# Nanobody substitutions at an interface with apolipoprotein(a)-like protein 2

The target is human putative apolipoprotein(a)-like protein 2.

Target sequence: GPSVQECYHSNGQSYRGTYFTTVTGRTCQAWSSMTPHQHSRTPEKYPNDGLISNYCRNPDCSAGPWCYTTDPNVRWEYCNLTRCSDDEGTVFVPLTVIPVPSLEDSFIQVA

Starting nanobody, numbered sequentially rather than by an antibody scheme: QVQLVETGGGLVQPGGSLRLSCTASGFLVNLYWMNWVRQAPGKGLEWLSRISAFGSHPKYADSVKGRFTISRDNAKNTLYLQMNSLQPDDTAVYFCARNLEPGGDDDFSFESWGQGTQVTVSS

A model of the two together, with the target as the first chain:
Amino acid sequence: GPSVQECYHSNGQSYRGTYFTTVTGRTCQAWSSMTPHQHSRTPEKYPNDGLISNYCRNPDCSAGPWCYTTDPNVRWEYCNLTRCSDDEGTVFVPLTVIPVPSLEDSFIQVA
Amino acid sequence: QVQLVETGGGLVQPGGSLRLSCTASGFLVNLYWMNWVRQAPGKGLEWLSRISAFGSHPKYADSVKGRFTISRDNAKNTLYLQMNSLQPDDTAVYFCARNLEPGGDDDFSFESWGQGTQVTVSS
């Protein structure tokens, strides 16, 4: 049947829906997969954050539900979800499409 | 275009204070975990502090805990580092940096930062 437009509360840390599409229309990479993007946000490391399939989630206290993308040139994006209208007591800036730079040479790890 | 510009560095005597600013353009600072890092002369990068999306969960390296305070002004799209009780070992170029991942404290990988601002602590 048709899917209902889903929303999330607060920053989406409790979101457990099945949406899997980013703000630019990209499909999410599965959380258990390391392809195309290798990462540490795995179901094993975050067993209580609902990291099932490729569903949008917020396991790391970011601004909203997000995912790694299946586009090898775009590591992650926020998902195309809106906050539920009942969240009037919390001030959140609407999520916008923010291109993630594909320049991994600007990527620096600090010990 | 994503850009971060640090200001507020300078020469200060030991025990003194400075407030650094980091103004962002091309993205909203409250949508990302944001960080301060520094590089002392002849040394590698040292992570100092981070603030979560929506500014509610600051974290600090042990070397600066109790002396430095990270904060954010969303209306000005600006990140701050208040530095108190400065010591000569705090002499460094200070950078603000945006997390590679959208949040979390399980690694210290960054995708963007500014050109830095020099802080010099000497008598």
């Amino acid at each position: 049947g048709p899917s209902v437009q889903e929303c999330y509360h607060s920053n989406g840390q409790s979101y457990r829906g099945t949406y899997f599409t980013t703000v630019t229309g990209r499909t999410c990479q599965a959380w258990s997969s390391m392809t195309p993007h290798q990462h540490s946000r795995t179901p094993e490391k975050y067993p209580n954050d609902g990291l099932i399939s490729n569903y949008c989630r917020n396991p790391d206290c970011s601004a909203g539900p997000w995912c790694y993308t299946t586009d090898p040139n775009v590591r992650w994006e926020y998902c195309n979800l809106t906050r539920c209208s009942d969240d009037e007591g919390t001030v959140f800036v609407p999520l916008t499409v923010i291109p993630v730079p594909s320049l991994e040479d600007s990527f620096i790890q600090v010990a | 275009q994503v850009q971060l510009v640090e200001t507020g560095g300078g020469l200060v005597q030991p025990g003194g204070s400075l407030r650094l600013s980091c103004t962002a353009s091309g993205f909203l600072v409250n949508l990302y975990w944001m960080n301060w890092v520094r590089q002392a002369p002849g040394k590698g990068l040292e992570w100092l502090s981070r603030i979560s999306a929506f500014g509610s969960h600051p974290k600090y390296a042990d070397s600066v805990k109790g002396r430095f305070t990270i904060s954010r002004d969303n209306a000005k799209n600006t990140l701050y580092l208040q530095m108190n009780s400065l010591q000569p070992d705090d002499t460094a170029v200070y950078f603000c940096a945006r997390n590679l991942e959208p949040g979390g404290d399980d690694d210290f990988s960054f995708e963007s930062w500014g050109q830095g601002t020099q802080v010099t602590v000497s008598s």

All structures and binding outcomes here are computational predictions, and none has been measured.

## The CDR loops and their flanks

Trial 1 makes the substitutions F54Y, P102I and E111K in the starting binder. Under these, predicted binding to the target is far worse. Beforehand, F54 in CDR2 rests on target A63, P102 in CDR3 nestles among target S62, W66, W76 and Y78, and the backbone of E111 hydrogen-bonds to target S106. The variant cannot be placed reliably on the target. Branched isoleucine may fit the aromatic pocket less well than compact proline, but any of the substitutions could be responsible. The starting design remains the running best.

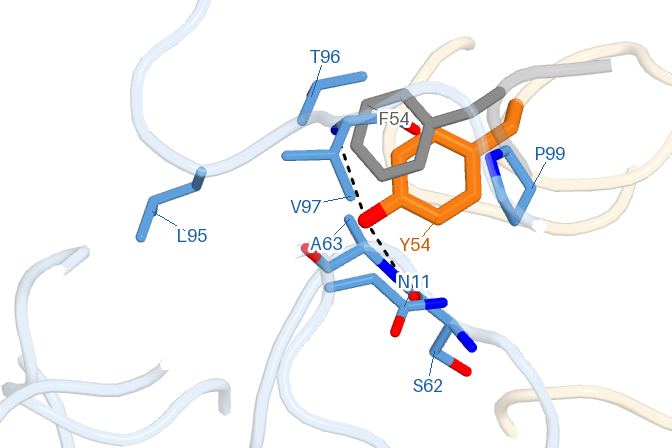
F54Y is shown near target S62, A63 and V97, with the old side chain gray, the new one orange and target residues blue. Only one of the repeated predictions is pictured each time, with dashes for its possible hydrogen bonds; some don't hold up in repeat predictions, and the text doesn't count them.

Trial 2 pairs L31Q in CDR1 with S112N in CDR3. Predicted affinity, with the running best as reference, is maintained. Q31 keeps the backbone hydrogen bond to target Y78, which needs no particular side chain, and also lies against that tyrosine. N112 gives up a faint contact with target S106. The binder shifts, gaining framework contacts with target L103 and S106 but losing the bond from its G103 to target R41. These changes may cancel, and neither substitution is kept.

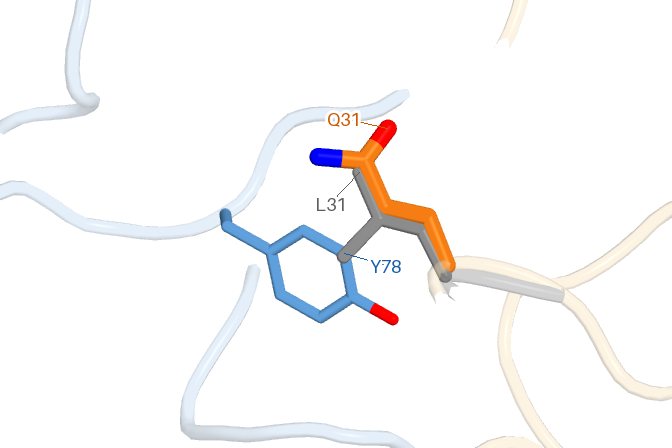
L31Q is shown beside target Y78, with the old binder laid onto the new pose.

Trial 3 introduces G26I in CDR1. This variant should bind the target about as well as the running best, according to the prediction. Glycine has no lasting contact, while isoleucine grazes target I98 through P101. The binder resettles, bringing its F27 and R98 against target V100 and its L31 against target V97. Extra contacts alone evidently do not guarantee a gain, and G26 stays.

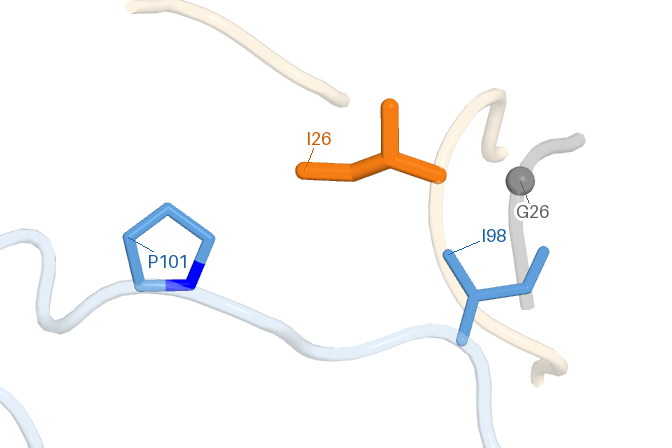
G26I is shown with target I98 and P101.

Trial 4 combines Y32W, R98W and S112N. For this set, computed binding is much lower, and no dependable arrangement of the complex emerges. In the running best, binder Y32 lies against target W76, while binder R98 has no consistent partner on the target. Since S112N is tolerated in trial 2, suspicion falls on the bulky tryptophans, either of which might crowd CDR1 and the base of CDR3.

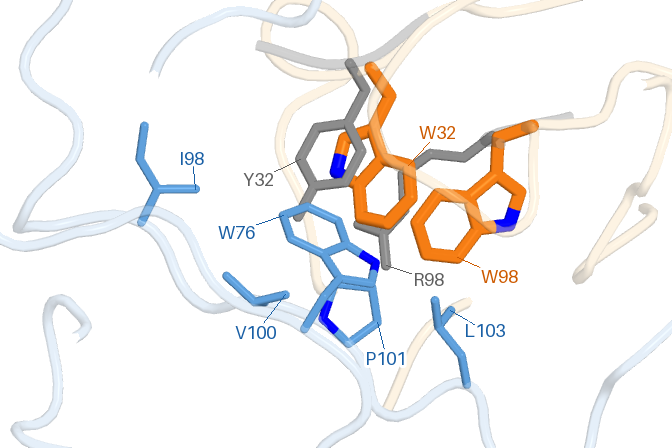
Y32W and R98W are shown with target W76, I98, V100 and L103.

## The acidic side chains of CDR3

Trial 5 makes E111D alone. The modelled complex is likely tighter than with the running best. E111 hydrogen-bonds through its backbone to target S106, whereas D111 only brushes target S106 and F107, so the contacts do not explain the gain. Aspartate keeps the negative charge on a side chain one carbon shorter, which may suit this end of the loop. E111D is carried forward.

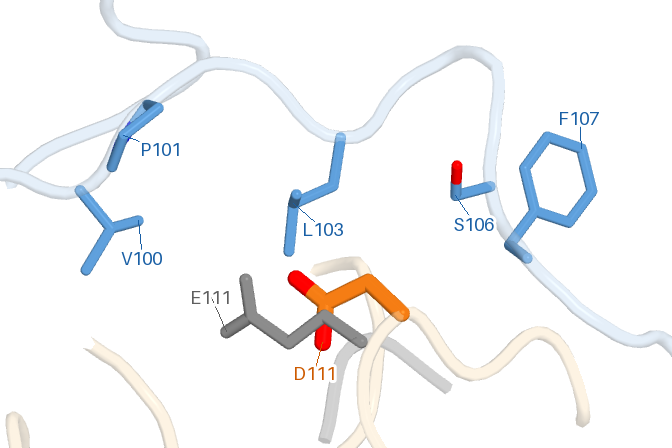
E111D is shown near target V100, S106 and F107.

Trial 6 adds N30R and E101D. Under this pair, predicted binding is better. Binder position 30, in CDR1, trades a glancing contact with target A63 for one with target P94. D101 retains the glutamate's hydrogen bond and packing with target Y68 and its salt bridge to target R75, but no longer leans on target R41. The shorter acid may hold the same polar partners with less flexibility to lose, although R30 could also contribute. Both substitutions join the running best.

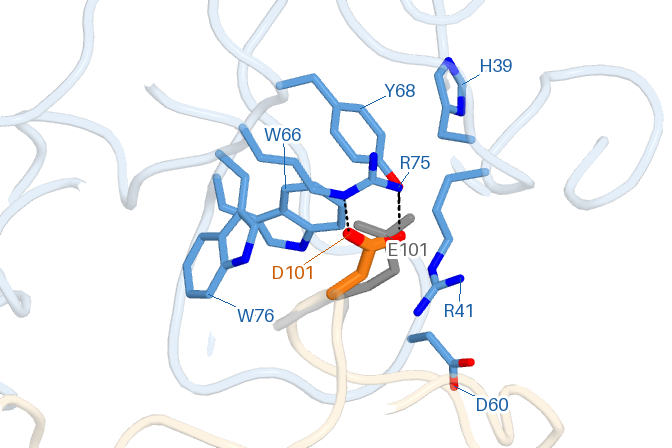
E101D is shown among target R41, Y68, R75 and W76.

Trial 7 restores both glutamates, through D101E and D111E, and adds F108L. Predicted affinity decreases sharply relative to the running best. Binder F108 lies against target V110 and shares a main-chain hydrogen bond with it; L108 loses both interactions and merely skims target I108. E101 regains its contact with target R41, E111 makes only faint contacts, and the shifted framework meets target F107 and I108. Undoing the helpful E111D probably costs something, and losing the hold on target V110 may add to it. The variant is dropped.

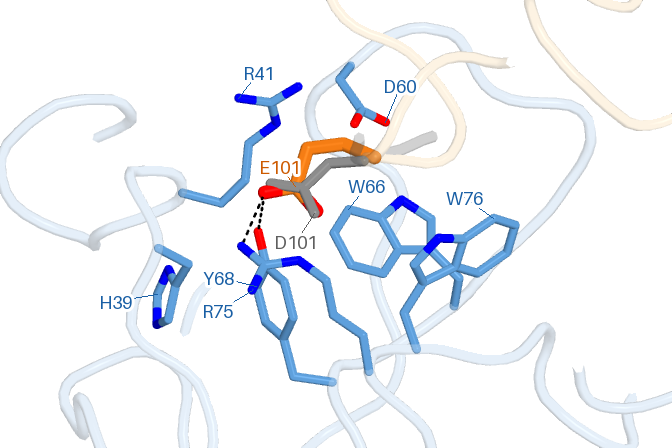
D101E is shown with target R41, W66, Y68 and R75.

## Binder position 33 and the middle of CDR3

Trial 8 makes W33I in CDR1. This variant is expected to bind less tightly than the running best. The tryptophan covers target C61 and hydrogen-bonds to its backbone, while isoleucine makes no lasting contact. Isoleucine is hydrophobic too, but lacks the indole's reach and NH donor, which plausibly explains the loss. The binder moves, and new contacts with target V97 and P99 do not compensate.

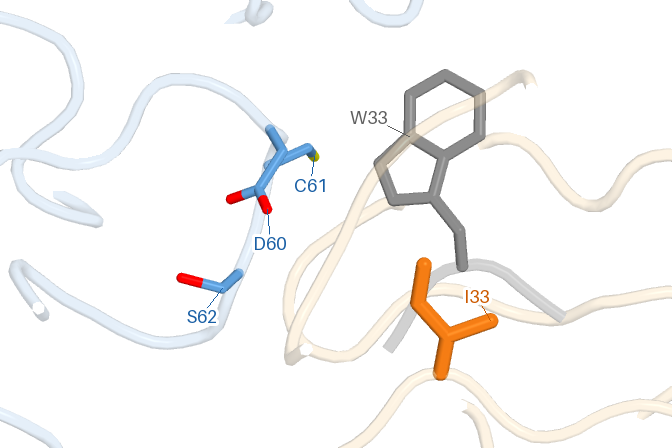
W33I is shown beside target D60, C61 and S62.

Trial 9 combines P102W and F108V. For this pair, predicted binding is far lower, and the binder's position becomes too uncertain to assign contacts. Tryptophan is probably too large for the space that P102 fills against target S62, W66 and W76. Valine also offers less surface than F108 presents to target V110, so the two effects cannot be separated. Neither is kept.

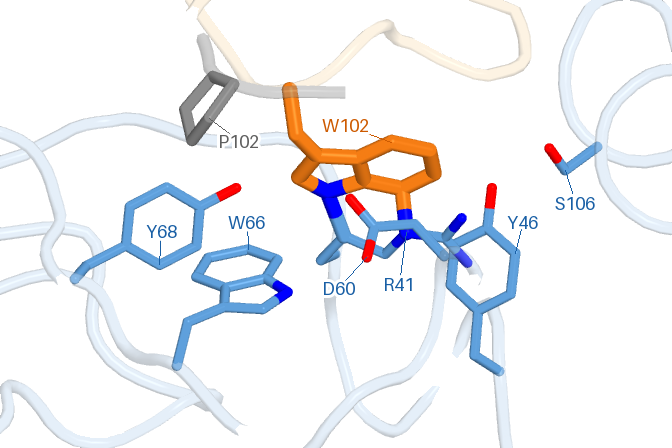
P102W is shown with target R41, Y46, D60, W66 and Y68, the old binder overlaid on the new pose.

Trial 10 makes W33Q. The modelled complex is likely looser than with the running best. Glutamine can donate a hydrogen bond, yet Q33 lets go of target C61 and finds no replacement. As the binder shifts, its A53 leaves target A63 and its P102 leaves target S62, although the framework gains contacts elsewhere. Together with W33I, this suggests that neither hydrophobicity nor a donor is enough alone, and that tryptophan helps by supplying both on a rigid ring.

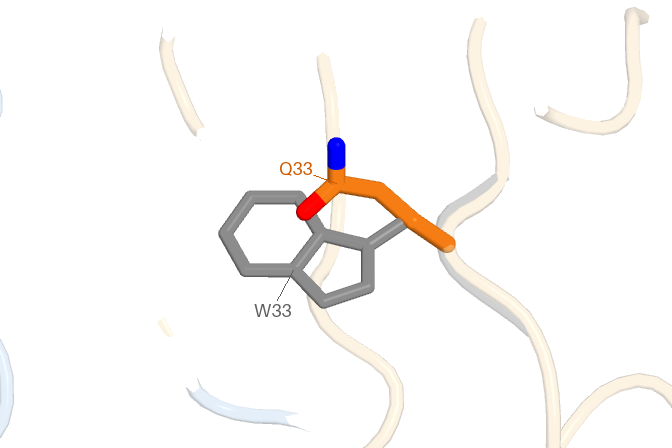
W33Q is shown with the old binder laid onto the new pose and no target residue near enough to draw.

Trial 11 makes D105N in CDR3. Under this substitution, predicted binding is essentially unaffected. D105 only grazes target D60, and N105 has no regular partner. Removing a negative charge near another acid might seem useful, but so marginal a contact probably matters little. The binder shifts toward target I98, P99 and V100 and loses packing at target S62 and A63. D105 stays.

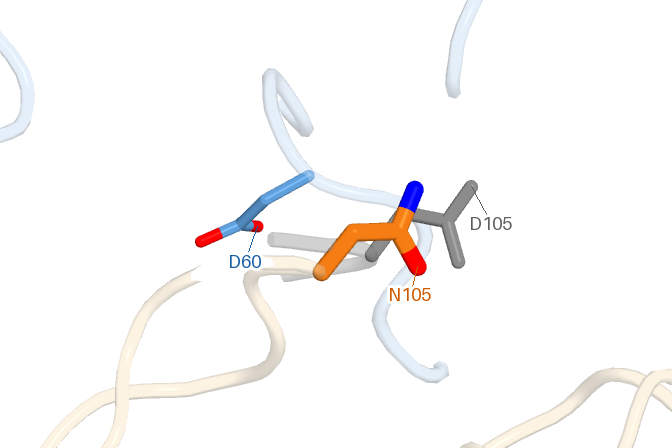
D105N is shown beside target D60.

Trial 12 combines W33H, D107G and F108L. Computed affinity decreases against the running best. H33 hydrogen-bonds to target D60 and rests on target S62, replacing the tryptophan's hold on target C61. G107 loses the aspartate's salt bridge to target R41. L108 keeps the main-chain bond to target V110 but not the packing. The loss of large aromatic surfaces at binder positions 33 and 108 is a plausible cause, though this trial isolates neither. All three substitutions are discarded.

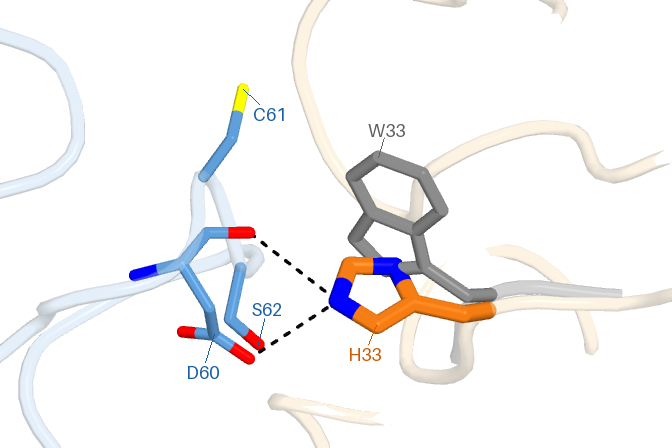
W33H is shown with target D60, C61 and S62.

Trial 13 introduces R30L, D101Y and P102R. The variant is predicted to bind far less tightly than the running best, and it yields no trustworthy docked structure. Binder R30 is peripheral, just reaching target P94, so the CDR3 substitutions are likelier causes. Tyrosine cannot replace the salt bridge from D101 to target R75, and arginine brings a long, charged chain to the place where proline meets target W66 and W76.

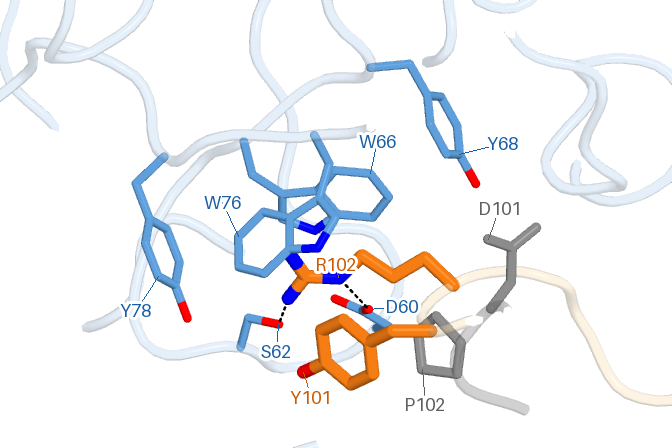
P102R and D101Y are shown with target W66, Y68, W76 and Y78, the old binder overlaid on the new pose.

Trial 14 makes D107G alone. For this substitution, predicted binding is steady. The salt bridge to target R41 disappears and the binder repositions: its W33 packs against target I98 instead of C61, and its L45 gains a main-chain bond to target I108. The salt bridge thus appears dispensable or replaceable, which points to W33H or F108L as the trouble in trial 12. The running best is unchanged.

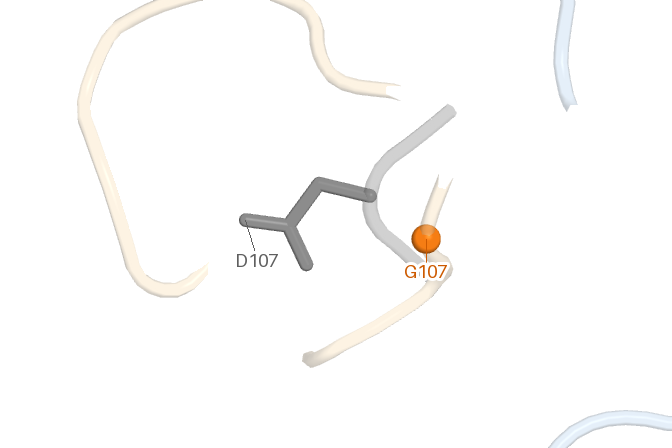
D107G is shown with the old binder laid onto the new pose and no target residue within drawing range.

## The target surface around C61, Y68 and W76

Trial 15 combines Y32H, S52R and D107G. The modelled complex is likely tighter than with the running best. H32 preserves the ring contact with target W76. In CDR2, the long R52 reaches target C61, whereas serine has no stable contact. G107 hydrogen-bonds through its backbone to target Q109, while binder D106 takes over the salt bridge to target R41 and binder D111 meets target V100. Glycine's flexibility may permit this rearrangement, but D107G alone is neutral, so the gain seems to need at least one of its companions. All three are carried forward.

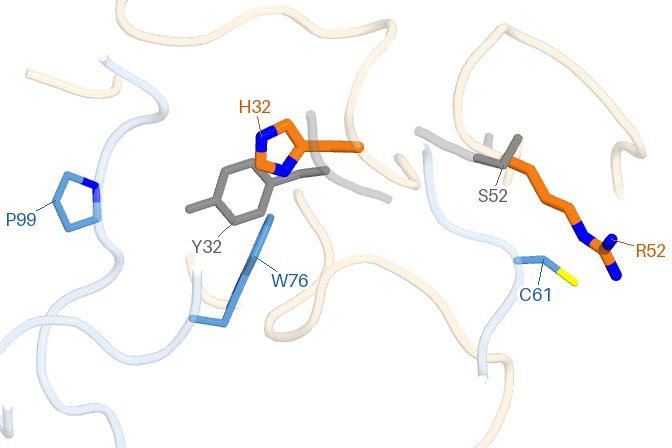
Y32H and S52R are shown with target C61, W76 and P99.

Trial 16 pairs L28T with D101E. Under these substitutions, predicted binding is worse. T28 gives CDR1 a contact with target I98 that leucine lacks, and E101 keeps target Y68 and R75 while reaching target R41. However, binder P102, L45 and D111 lose their packing against target S62, V110 and V100, respectively. The longer acid may nudge CDR3 out of position, consistent with trials 6 and 7, but it is never tested alone. The pair is not kept.

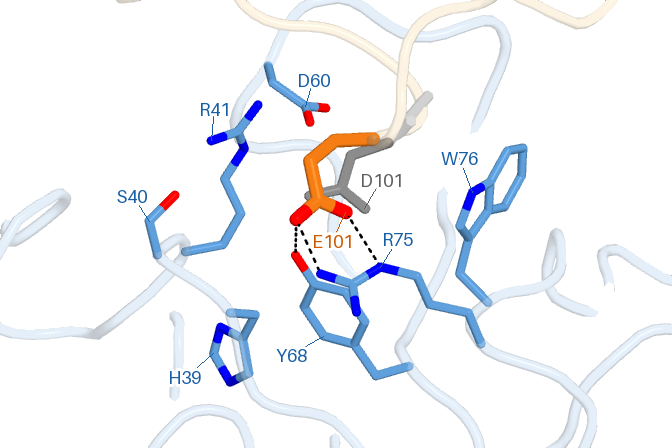
D101E is shown among target S40, R41, Y68 and R75.

## The interface as a whole

The best design overall comes from trial 15 and carries N30R, Y32H, S52R, E101D, D107G and E111D. It is predicted to bind far better than the starting design, with moderate confidence in the modelled interface.

Final sequence: QVQLVETGGGLVQPGGSLRLSCTASGFLVRLHWMNWVRQAPGKGLEWLSRIRAFGSHPKYADSVKGRFTISRDNAKNTLYLQMNSLQPDDTAVYFCARNLDPGGDDGFSFDSWGQGTQVTVSS

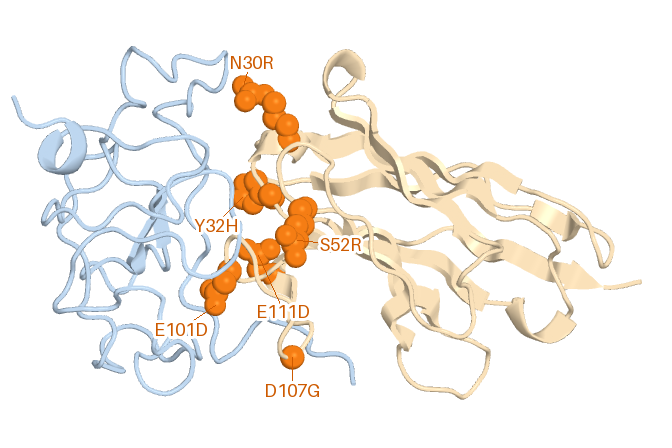
The whole final complex is shown with the target pale blue, the binder pale orange and side chains that differ from the start as orange spheres.

The predictions favor a binder whose CDR3 carries most of the interface. A compact proline at 102 fits against target W66 and W76, and an acid at 101, apparently best as aspartate, engages target Y68 and R75. Nearby, the backbones of binder L100, G103 and G104 bond to target W76, R41 and D60. An acid at binder 106 or 107 can pair with target R41. Binder F108, F110 and hydrophobic framework residues cover the target's tail from F107 to A111, and aspartate is favored over glutamate at binder 111.

Outside CDR3, the clearest preference is for tryptophan at binder 33, against target C61. Histidine at 32 and arginine at 52 are favored as a group with glycine at 107.

The predictions argue against smaller replacements for binder W33. Less certainly, because these substitutions only occur in combinations, they also disfavor enlarging P102, shrinking F108, removing the charge at 101 or placing tryptophans at 32 and 98. Added contacts at the edge of the interface bring little predicted benefit by themselves, so the central contacts are the ones to preserve.